Researcher: This site on a glyoxalase from Thalassobacter mixes greasy side chains with charged groups and exposed backbone. A nanobody has to cover the former without depriving the latter of hydrogen-bond partners.

The target sequence is: MTFIPGTILWTELMTSDPHAAAAYYNRTAGWTVEEVDMGTGPYHVARIGDTMVAGIMGMPEGMEDVEPYWLSYIGVQDVDATAAEAEAAGATIIQPPFEVQGVGRMTILKDPFGAQIAYMTPSG

The starting nanobody is: QVQLVESGGGLVQAGGSLRLSCAASGRTGITLLMGWFRQAPGKEREFVAVVRLLSQRTDYAHSVKGRFTISRDNAKNTVYLQMNSLKPEDTAVYYCAVYSFDFDGKGYDYWGQGTQVTVSS

Predicted starting complex, target first:
Amino acid sequence: MTFIPGTILWTELMTSDPHAAAAYYNRTAGWTVEEVDMGTGPYHVARIGDTMVAGIMGMPEGMEDVEPYWLSYIGVQDVDATAAEAEAAGATIIQPPFEVQGVGRMTILKDPFGAQIAYMTPSG
Amino acid sequence: QVQLVESGGGLVQAGGSLRLSCAASGRTGITLLMGWFRQAPGKEREFVAVVRLLSQRTDYAHSVKGRFTISRDNAKNTVYLQMNSLKPEDTAVYYCAVYSFDFDGKGYDYWGQGTQVTVSS
């Protein structure tokens, strides 16, 4: 199955308290949130039934004072072209397009309205 | 649909070093996690090290922190585990593992066959 361009392919919550966030979204959204069974510990995957809906993870070491945030990844056919168009339309590039094997090519930017968003061209 | 092949295991004296490699091939949607696990005879499999691919952050089991380093070569689709200051307690089969999200909305885990590391005293 391929992705649908323009859709949000994945979203992640970065928070100072992933366990509390898991309980909160279980109560409010019905998410079942578990640590990934591979023993990785700090990454939590939220599901509705068998459908994965989001990731939940802690803040990086040394960044505990950063406000919690969501980062969504919009799938696009050509992330380099998208980054150029976004910048021409007033976005600020936070991370220029870069390749991540196993994921694809992605960029992180702040839209002209001040919101952080990622775009991705998946490799597979 | 992801295949993982580990290499670099072997016999080494305590205090020595080894570098494990894991070559990944095949199709996946979005790989979320890639890492190393180990299993000693008669023990349960345990976490060693992981890279979170979307954020590029790494994490380690307490028992290996400061001695082991996980890294990736983006050009080669390969993850490495540099193991320094090896102890007899590090003797185990080391497994590479991947957890991915496919566009059918489901998560999948993939495991390699393992590579033996033996640390002699």

Modeller: All structures and changes in binding discussed here are predictions, not measurements. Numbering runs sequentially along each chain rather than by an antibody scheme. Each mutant is compared with the best design so far, the reference.

Researcher: What happens with T31->R in CDR1, plus L54->S and D59->Y in CDR2?

Modeller: That mutant underperforms badly in silico and cannot be placed reliably. In the starting binder, T31 hydrogen-bonds to the backbone of target G102, L54 nestles against target W10, E12, Y73, V103 and M106, and D59 only grazes the surface. Serine probably leaves a largely hydrophobic hollow unfilled, though any of the substitutions could contribute.

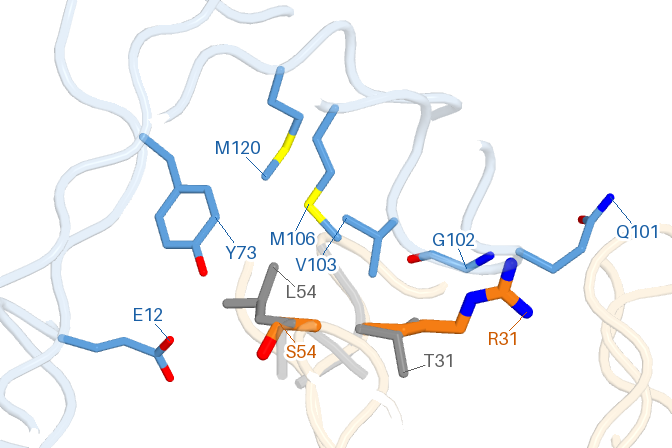
L54->S and T31->R overlaid on the reference pose, with old side chains gray, new ones orange and target residues, including Y73, G102 and V103, blue. Dashes in these pictures mark polar contacts in a single prediction; the text follows the consensus of the predictions, so the two can differ.

Researcher: And R27->T in CDR1 with Y99->M in CDR3?

Modeller: This pair outperforms the start in silico and becomes the reference. Binder position 27 has no lasting contact either way. Y99 lies against target V36, M38 and M52 and hydrogen-bonds to target R47, whereas methionine settles against target V45 and M52. A flexible, nonpolar side chain may suit that patch better. Binder L53 and Q56 also gain contacts with target V100 and F98, respectively.

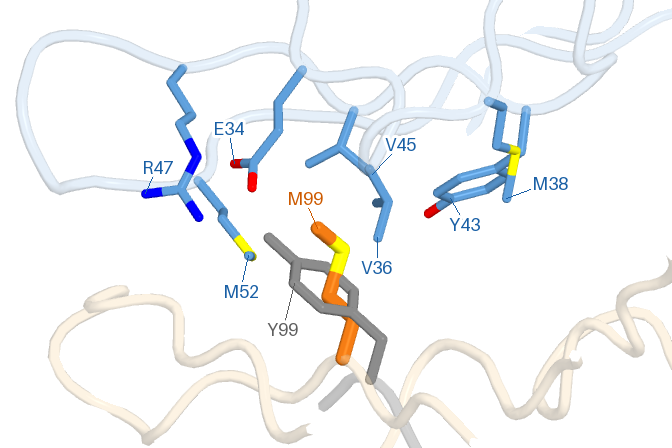
Y99->M beside target V36, M38, V45, R47 and M52.

Researcher: How about I30->V in CDR1, with L54->W and R57->W in CDR2?

Modeller: It underperforms by a wide margin in silico, with no dependable pose. In the reference, I30 touches target L9, V103 and M120, while R57 hydrogen-bonds to the backbone of target G58 and M59. Valine shortens the first side chain, and tryptophan may be too bulky for the space around binder L54.

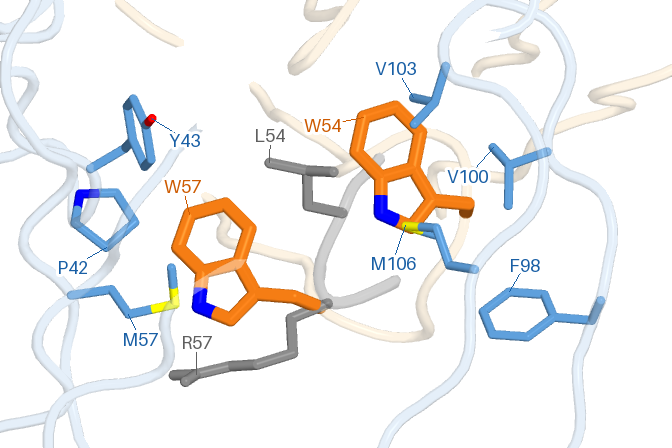
L54->W and R57->W overlaid on the reference pose, near target Y43, M57, V103 and M106.

Researcher: What do F101->Y and G107->P do in CDR3?

Modeller: Together they underperform in silico. Tyrosine keeps the phenylalanine's contacts with target W10 and M52, but brings a hydroxyl to a greasy patch. Proline, which has no amide hydrogen, touches target M52 but loses glycine's backbone hydrogen bond with target D50. Binder L54 also parts from target V103, so the cause is ambiguous.

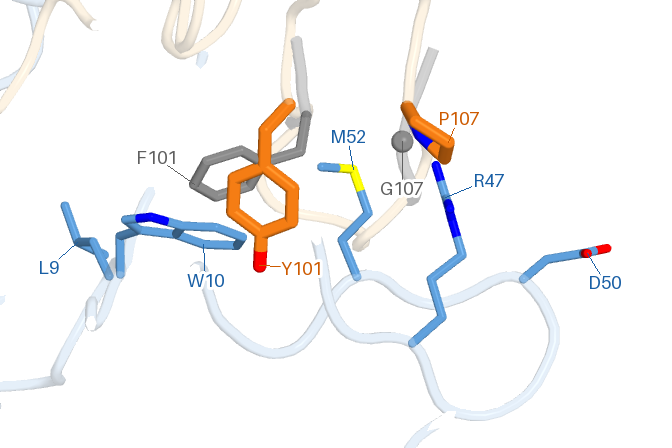
F101->Y and G107->P with target W10, D50 and M52.

Researcher: Suppose L54->G is paired with G105->F in CDR3.

Modeller: The mutant underperforms severely in silico, and its placement is uncertain. Glycine removes the whole side chain that meets target W10, Y73 and V103, a plausible cost. Binder G105 makes a main-chain hydrogen bond with target M52, and whether phenylalanine keeps it is unknown.

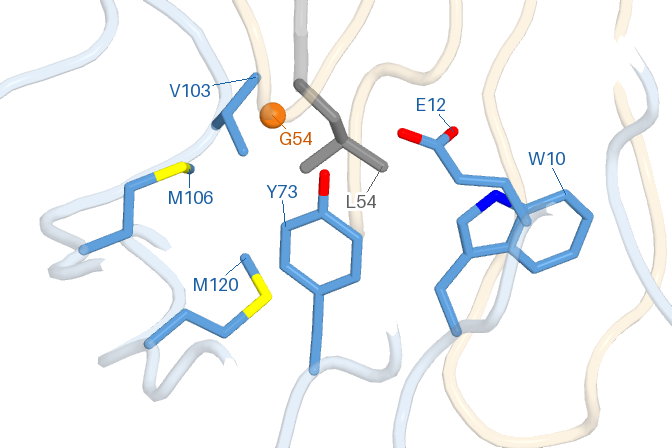
L54->G amid target W10, Y73 and V103.

Researcher: What about L33->S in CDR1 with G107->Y?

Modeller: In silico it underperforms heavily, giving no trustworthy pose. Binder L33 rests on target Y43, and serine offers that ring much less nonpolar surface. Tyrosine might also disturb the loop where binder G107 bonds to target D50. The reference stays as it is.

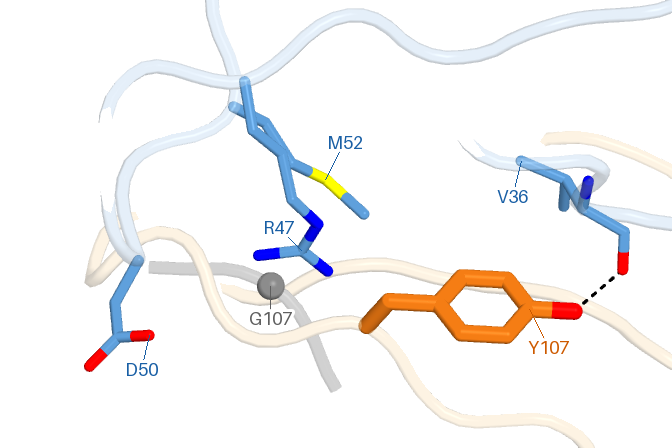
G107->Y near target R47, D50 and M52.

Researcher: And I30->K with G105->N?

Modeller: This also underperforms greatly in silico, without a settled pose. Lysine puts a charge where isoleucine meets target L9, V103 and M120, none of which can neutralize it. That is a likely penalty, although the asparagine's effect cannot be separated from it.

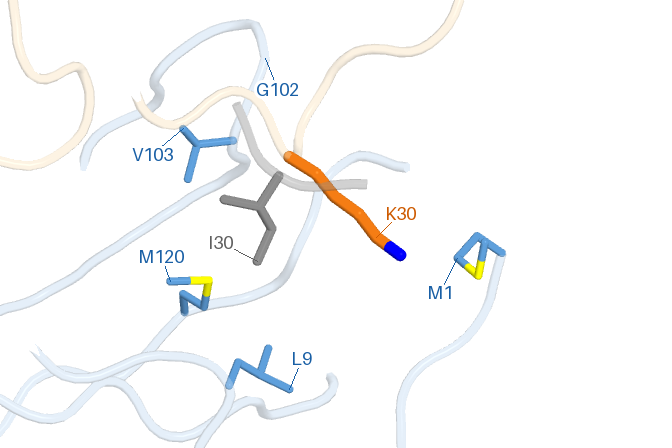
I30->K overlaid on the reference pose, beside target L9, V103 and M120.

Researcher: How does a mutant with T31->N, L53->R and S100->D, one in each CDR, fare?

Modeller: It underperforms sharply in silico, and no reliable complex emerges. Binder L53 covers target V100 and V103, which seem poor partners for a charged arginine. Asparagine may alter the hydrogen bonding to target G102, while aspartate adds a charge where serine just brushes target M52.

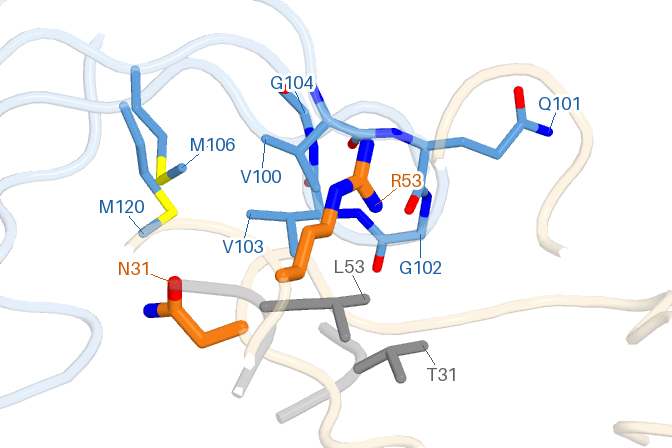
T31->N and L53->R overlaid on the reference pose, near target V100, G102 and V103.

Researcher: What comes of T31->V with R57->H?

Modeller: The result is roughly a tie in silico, so neither is kept. Valine preserves the backbone-to-backbone bond with target G102 but loses the bond from threonine's hydroxyl. Histidine stays against target M57 and P60 without arginine's bonds to target G58 and M59. Those side-chain hydrogen bonds look dispensable, unless opposing effects cancel.

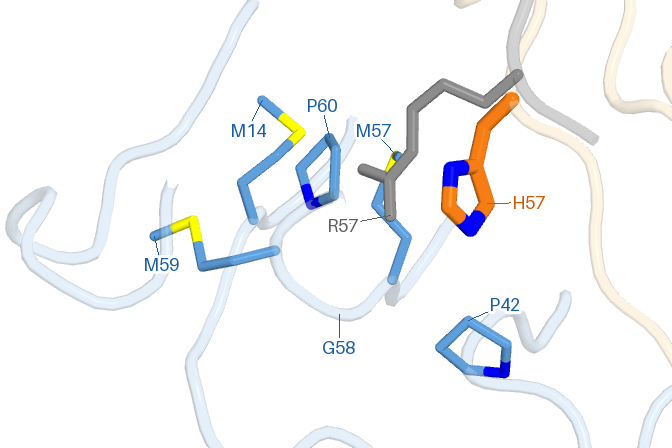
R57->H beside target M57, G58, M59 and P60.

Researcher: And R57->S with F101->V?

Modeller: That combination outperforms the reference in silico, and both substitutions carry forward. Serine only skims target M57 and P60, while valine still reaches target W10 and M52, so that contact needs no aromatic ring. Binder L54 gains contact with target E12, and binder G107 loses its bond to target D50. Smaller side chains may let the loops seat better, but neither can take the credit alone.

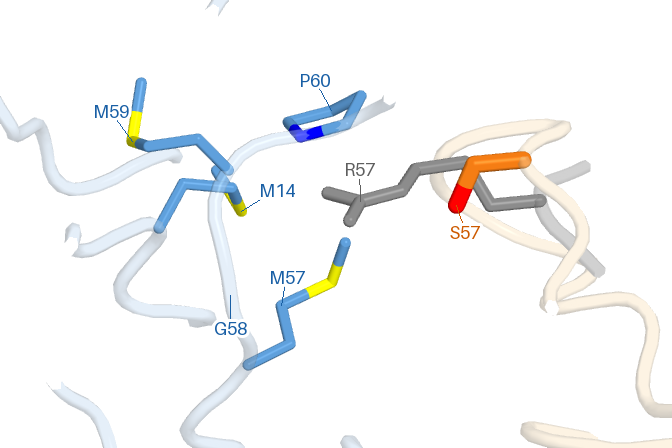
R57->S near target M57, G58 and P60.

Researcher: What about G29->N in CDR1 with L54->I?

Modeller: It underperforms the new reference in silico. Binder position 29 remains peripheral. Isoleucine keeps target W10, Y73 and V103 and adds M120, but loses target E12, M106 and the hydrogen bond from the binder backbone to Y73. Binder I30 and L33 also lose packing, despite new contacts around target H44. Branching closer to the backbone may shift the whole fit.

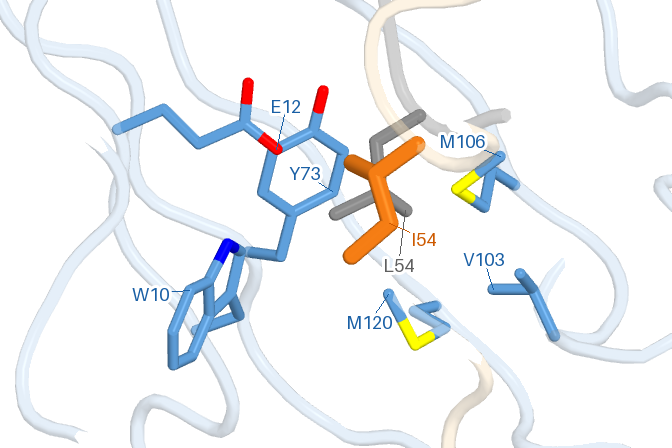
L54->I among target W10, E12, Y73, M106 and M120.

Researcher: Take G35->I in CDR1 together with L54->A.

Modeller: In silico, that underperforms by a long way. Isoleucine adds only a glancing touch on target T40, where glycine has no steady partner. Alanine retains target Y73 but no longer reaches W10, E12, V103 or M106, and binder L53 and N74 lose target V100. Alanine seems too short to fill the hollow.

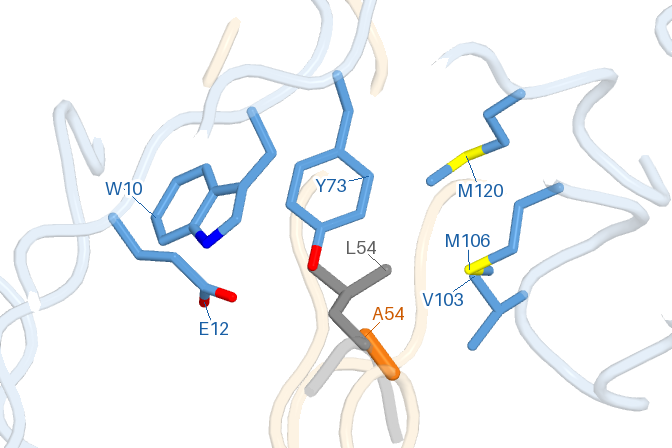
L54->A facing target W10, Y73, V103 and M106.

Researcher: And L54->W with V101->I?

Modeller: The pair underperforms drastically in silico, leaving no credible pose. Isoleucine slightly enlarges the side chain facing target W10 and M52, whereas tryptophan adds a rigid double ring beside target Y73. As tryptophan fares badly with different companions too, crowding there is the likelier explanation.

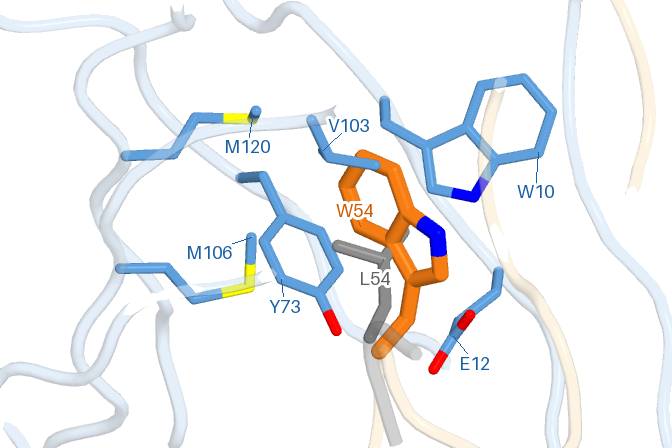
L54->W amid target W10, Y73 and M106.

Researcher: What of S57->G with D102->Y in CDR3?

Modeller: It comes out about level in silico, and the reference is retained. Glycine gives up serine's faint contact with target M57 and P60, and binder position 102 has no consistent partner before or after. Little changes at the interface.

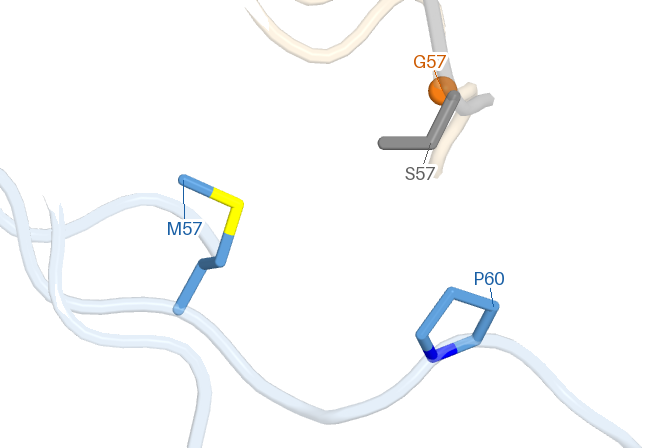
S57->G beside target M57 and P60.

Researcher: How about V50->W in CDR2, with S100->L and G105->R in CDR3?

Modeller: This mutant outperforms in silico and takes over as the reference. Where valine makes no stable contact, tryptophan spans target M38, G41, P42 and Y43. Arginine keeps the main-chain bond with target M52, adds hydrogen bonds to the backbone of target I8, M52 and V53, and lies along target W10, T51 and M52. Its long stem and polar tip plausibly suit greasy surface bordered by backbone carbonyls. Binder L100 hardly meets the target, so the other substitutions look more influential, though none is isolated.

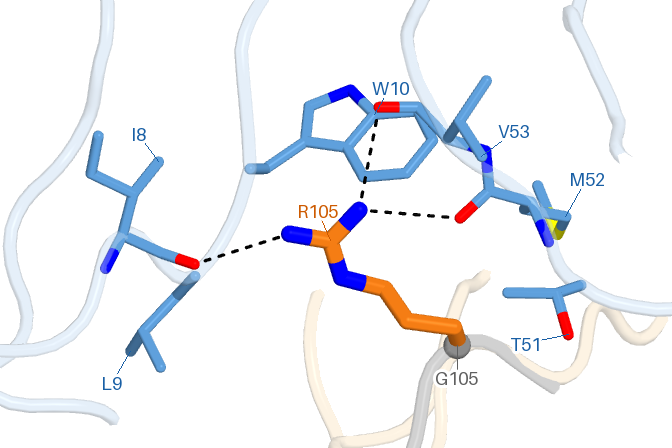
G105->R with target I8, W10, T51, M52 and V53.

Researcher: What happens with L54->F and R105->G?

Modeller: They underperform steeply in silico, and the binder has no convincing placement. Returning to glycine removes the arginine's side-chain bonds and packing, while phenylalanine may be too broad for leucine's place beside target W10 and Y73.

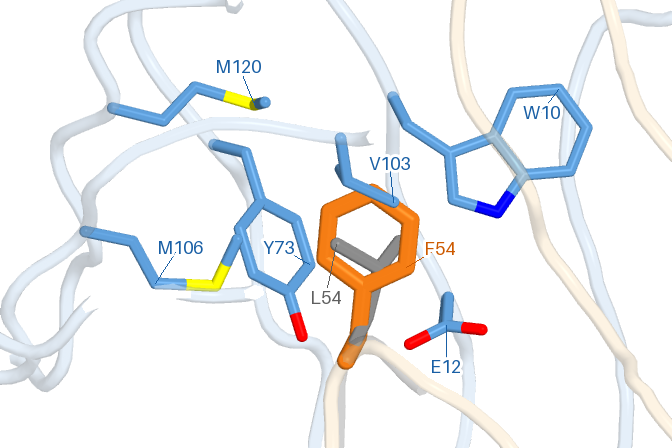
L54->F among target W10, E12, Y73 and V103.

Researcher: And L33->I with L54->D?

Modeller: Here the mutant underperforms massively in silico, with its pose unresolved. Aspartate would bring a negative charge into mostly nonpolar surroundings next to target E12, itself acidic. Isoleucine may also change the fit against target Y43.

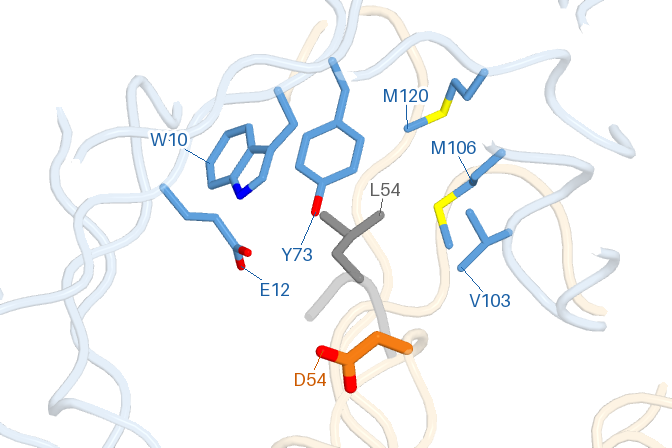
L54->D overlaid on the reference pose, near target W10, E12 and Y73.

Researcher: What do S55->Y in CDR2 and K106->E in CDR3 give?

Modeller: A mutant that underperforms in silico. Tyrosine packs against target M14, M57 and P60, where serine makes only light contact, but binder L54 loses its backbone bond to target Y73, and binder M99 loses target Y43. Glutamate gives up lysine's slight contact with target D50 and M52, perhaps through repulsion by that aspartate. The added packing apparently does not cover these losses.

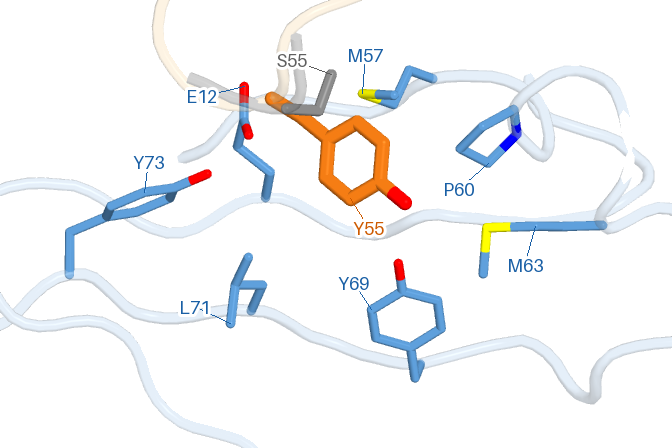
S55->Y near target M57, P60 and Y73.

Researcher: Which design is best overall?

Modeller: The one carrying R27->T, V50->W, R57->S, Y99->M, S100->L, F101->V and G105->R. It far outperforms the start in silico, with moderate confidence in its predicted interface.

Its sequence is: QVQLVESGGGLVQAGGSLRLSCAASGTTGITLLMGWFRQAPGKEREFVAWVRLLSQSTDYAHSVKGRFTISRDNAKNTVYLQMNSLKPEDTAVYYCAVMLVDFDRKGYDYWGQGTQVTVSS

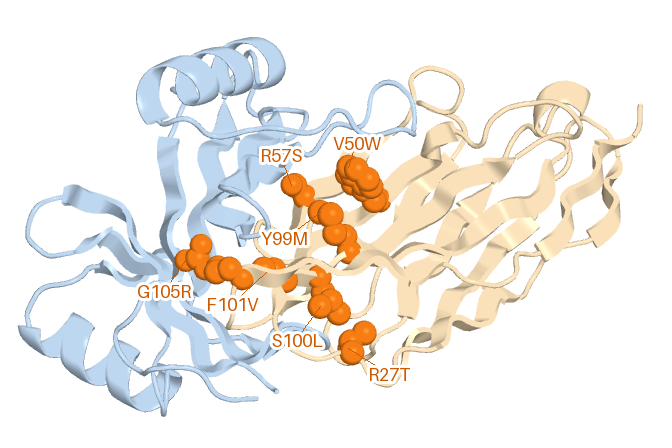
The whole final complex, with the target pale blue, the binder pale orange and side chains that differ from the start as orange spheres.

Researcher: So what does this target want from a binder?

Modeller: The predictions favor leucine at binder position 54, against target W10, E12, Y73 and V103. Every mutant replacing it underperforms, whether the residue is smaller, aromatic, charged or differently branched, although each also carries another substitution. They also favor aliphatic side chains at binder I30, L33 and L53, and a backbone bond from binder position 31 to target G102.

The preferred design adds a broad ring, W50, over the target loop from M38 to Y43, a flexible M99 against target V45, a compact V101 on target W10 and M52, and R105 to bond with the target backbone. Binder F103 covers the target's N-terminus and framework F37 and W111 meet target M38, but these remain untested. Binder positions 57 and 102 appear more tolerant.

The predictions argue against putting charged or small polar residues at the aliphatic contacts, and against adding bulk that unsettles binder L54.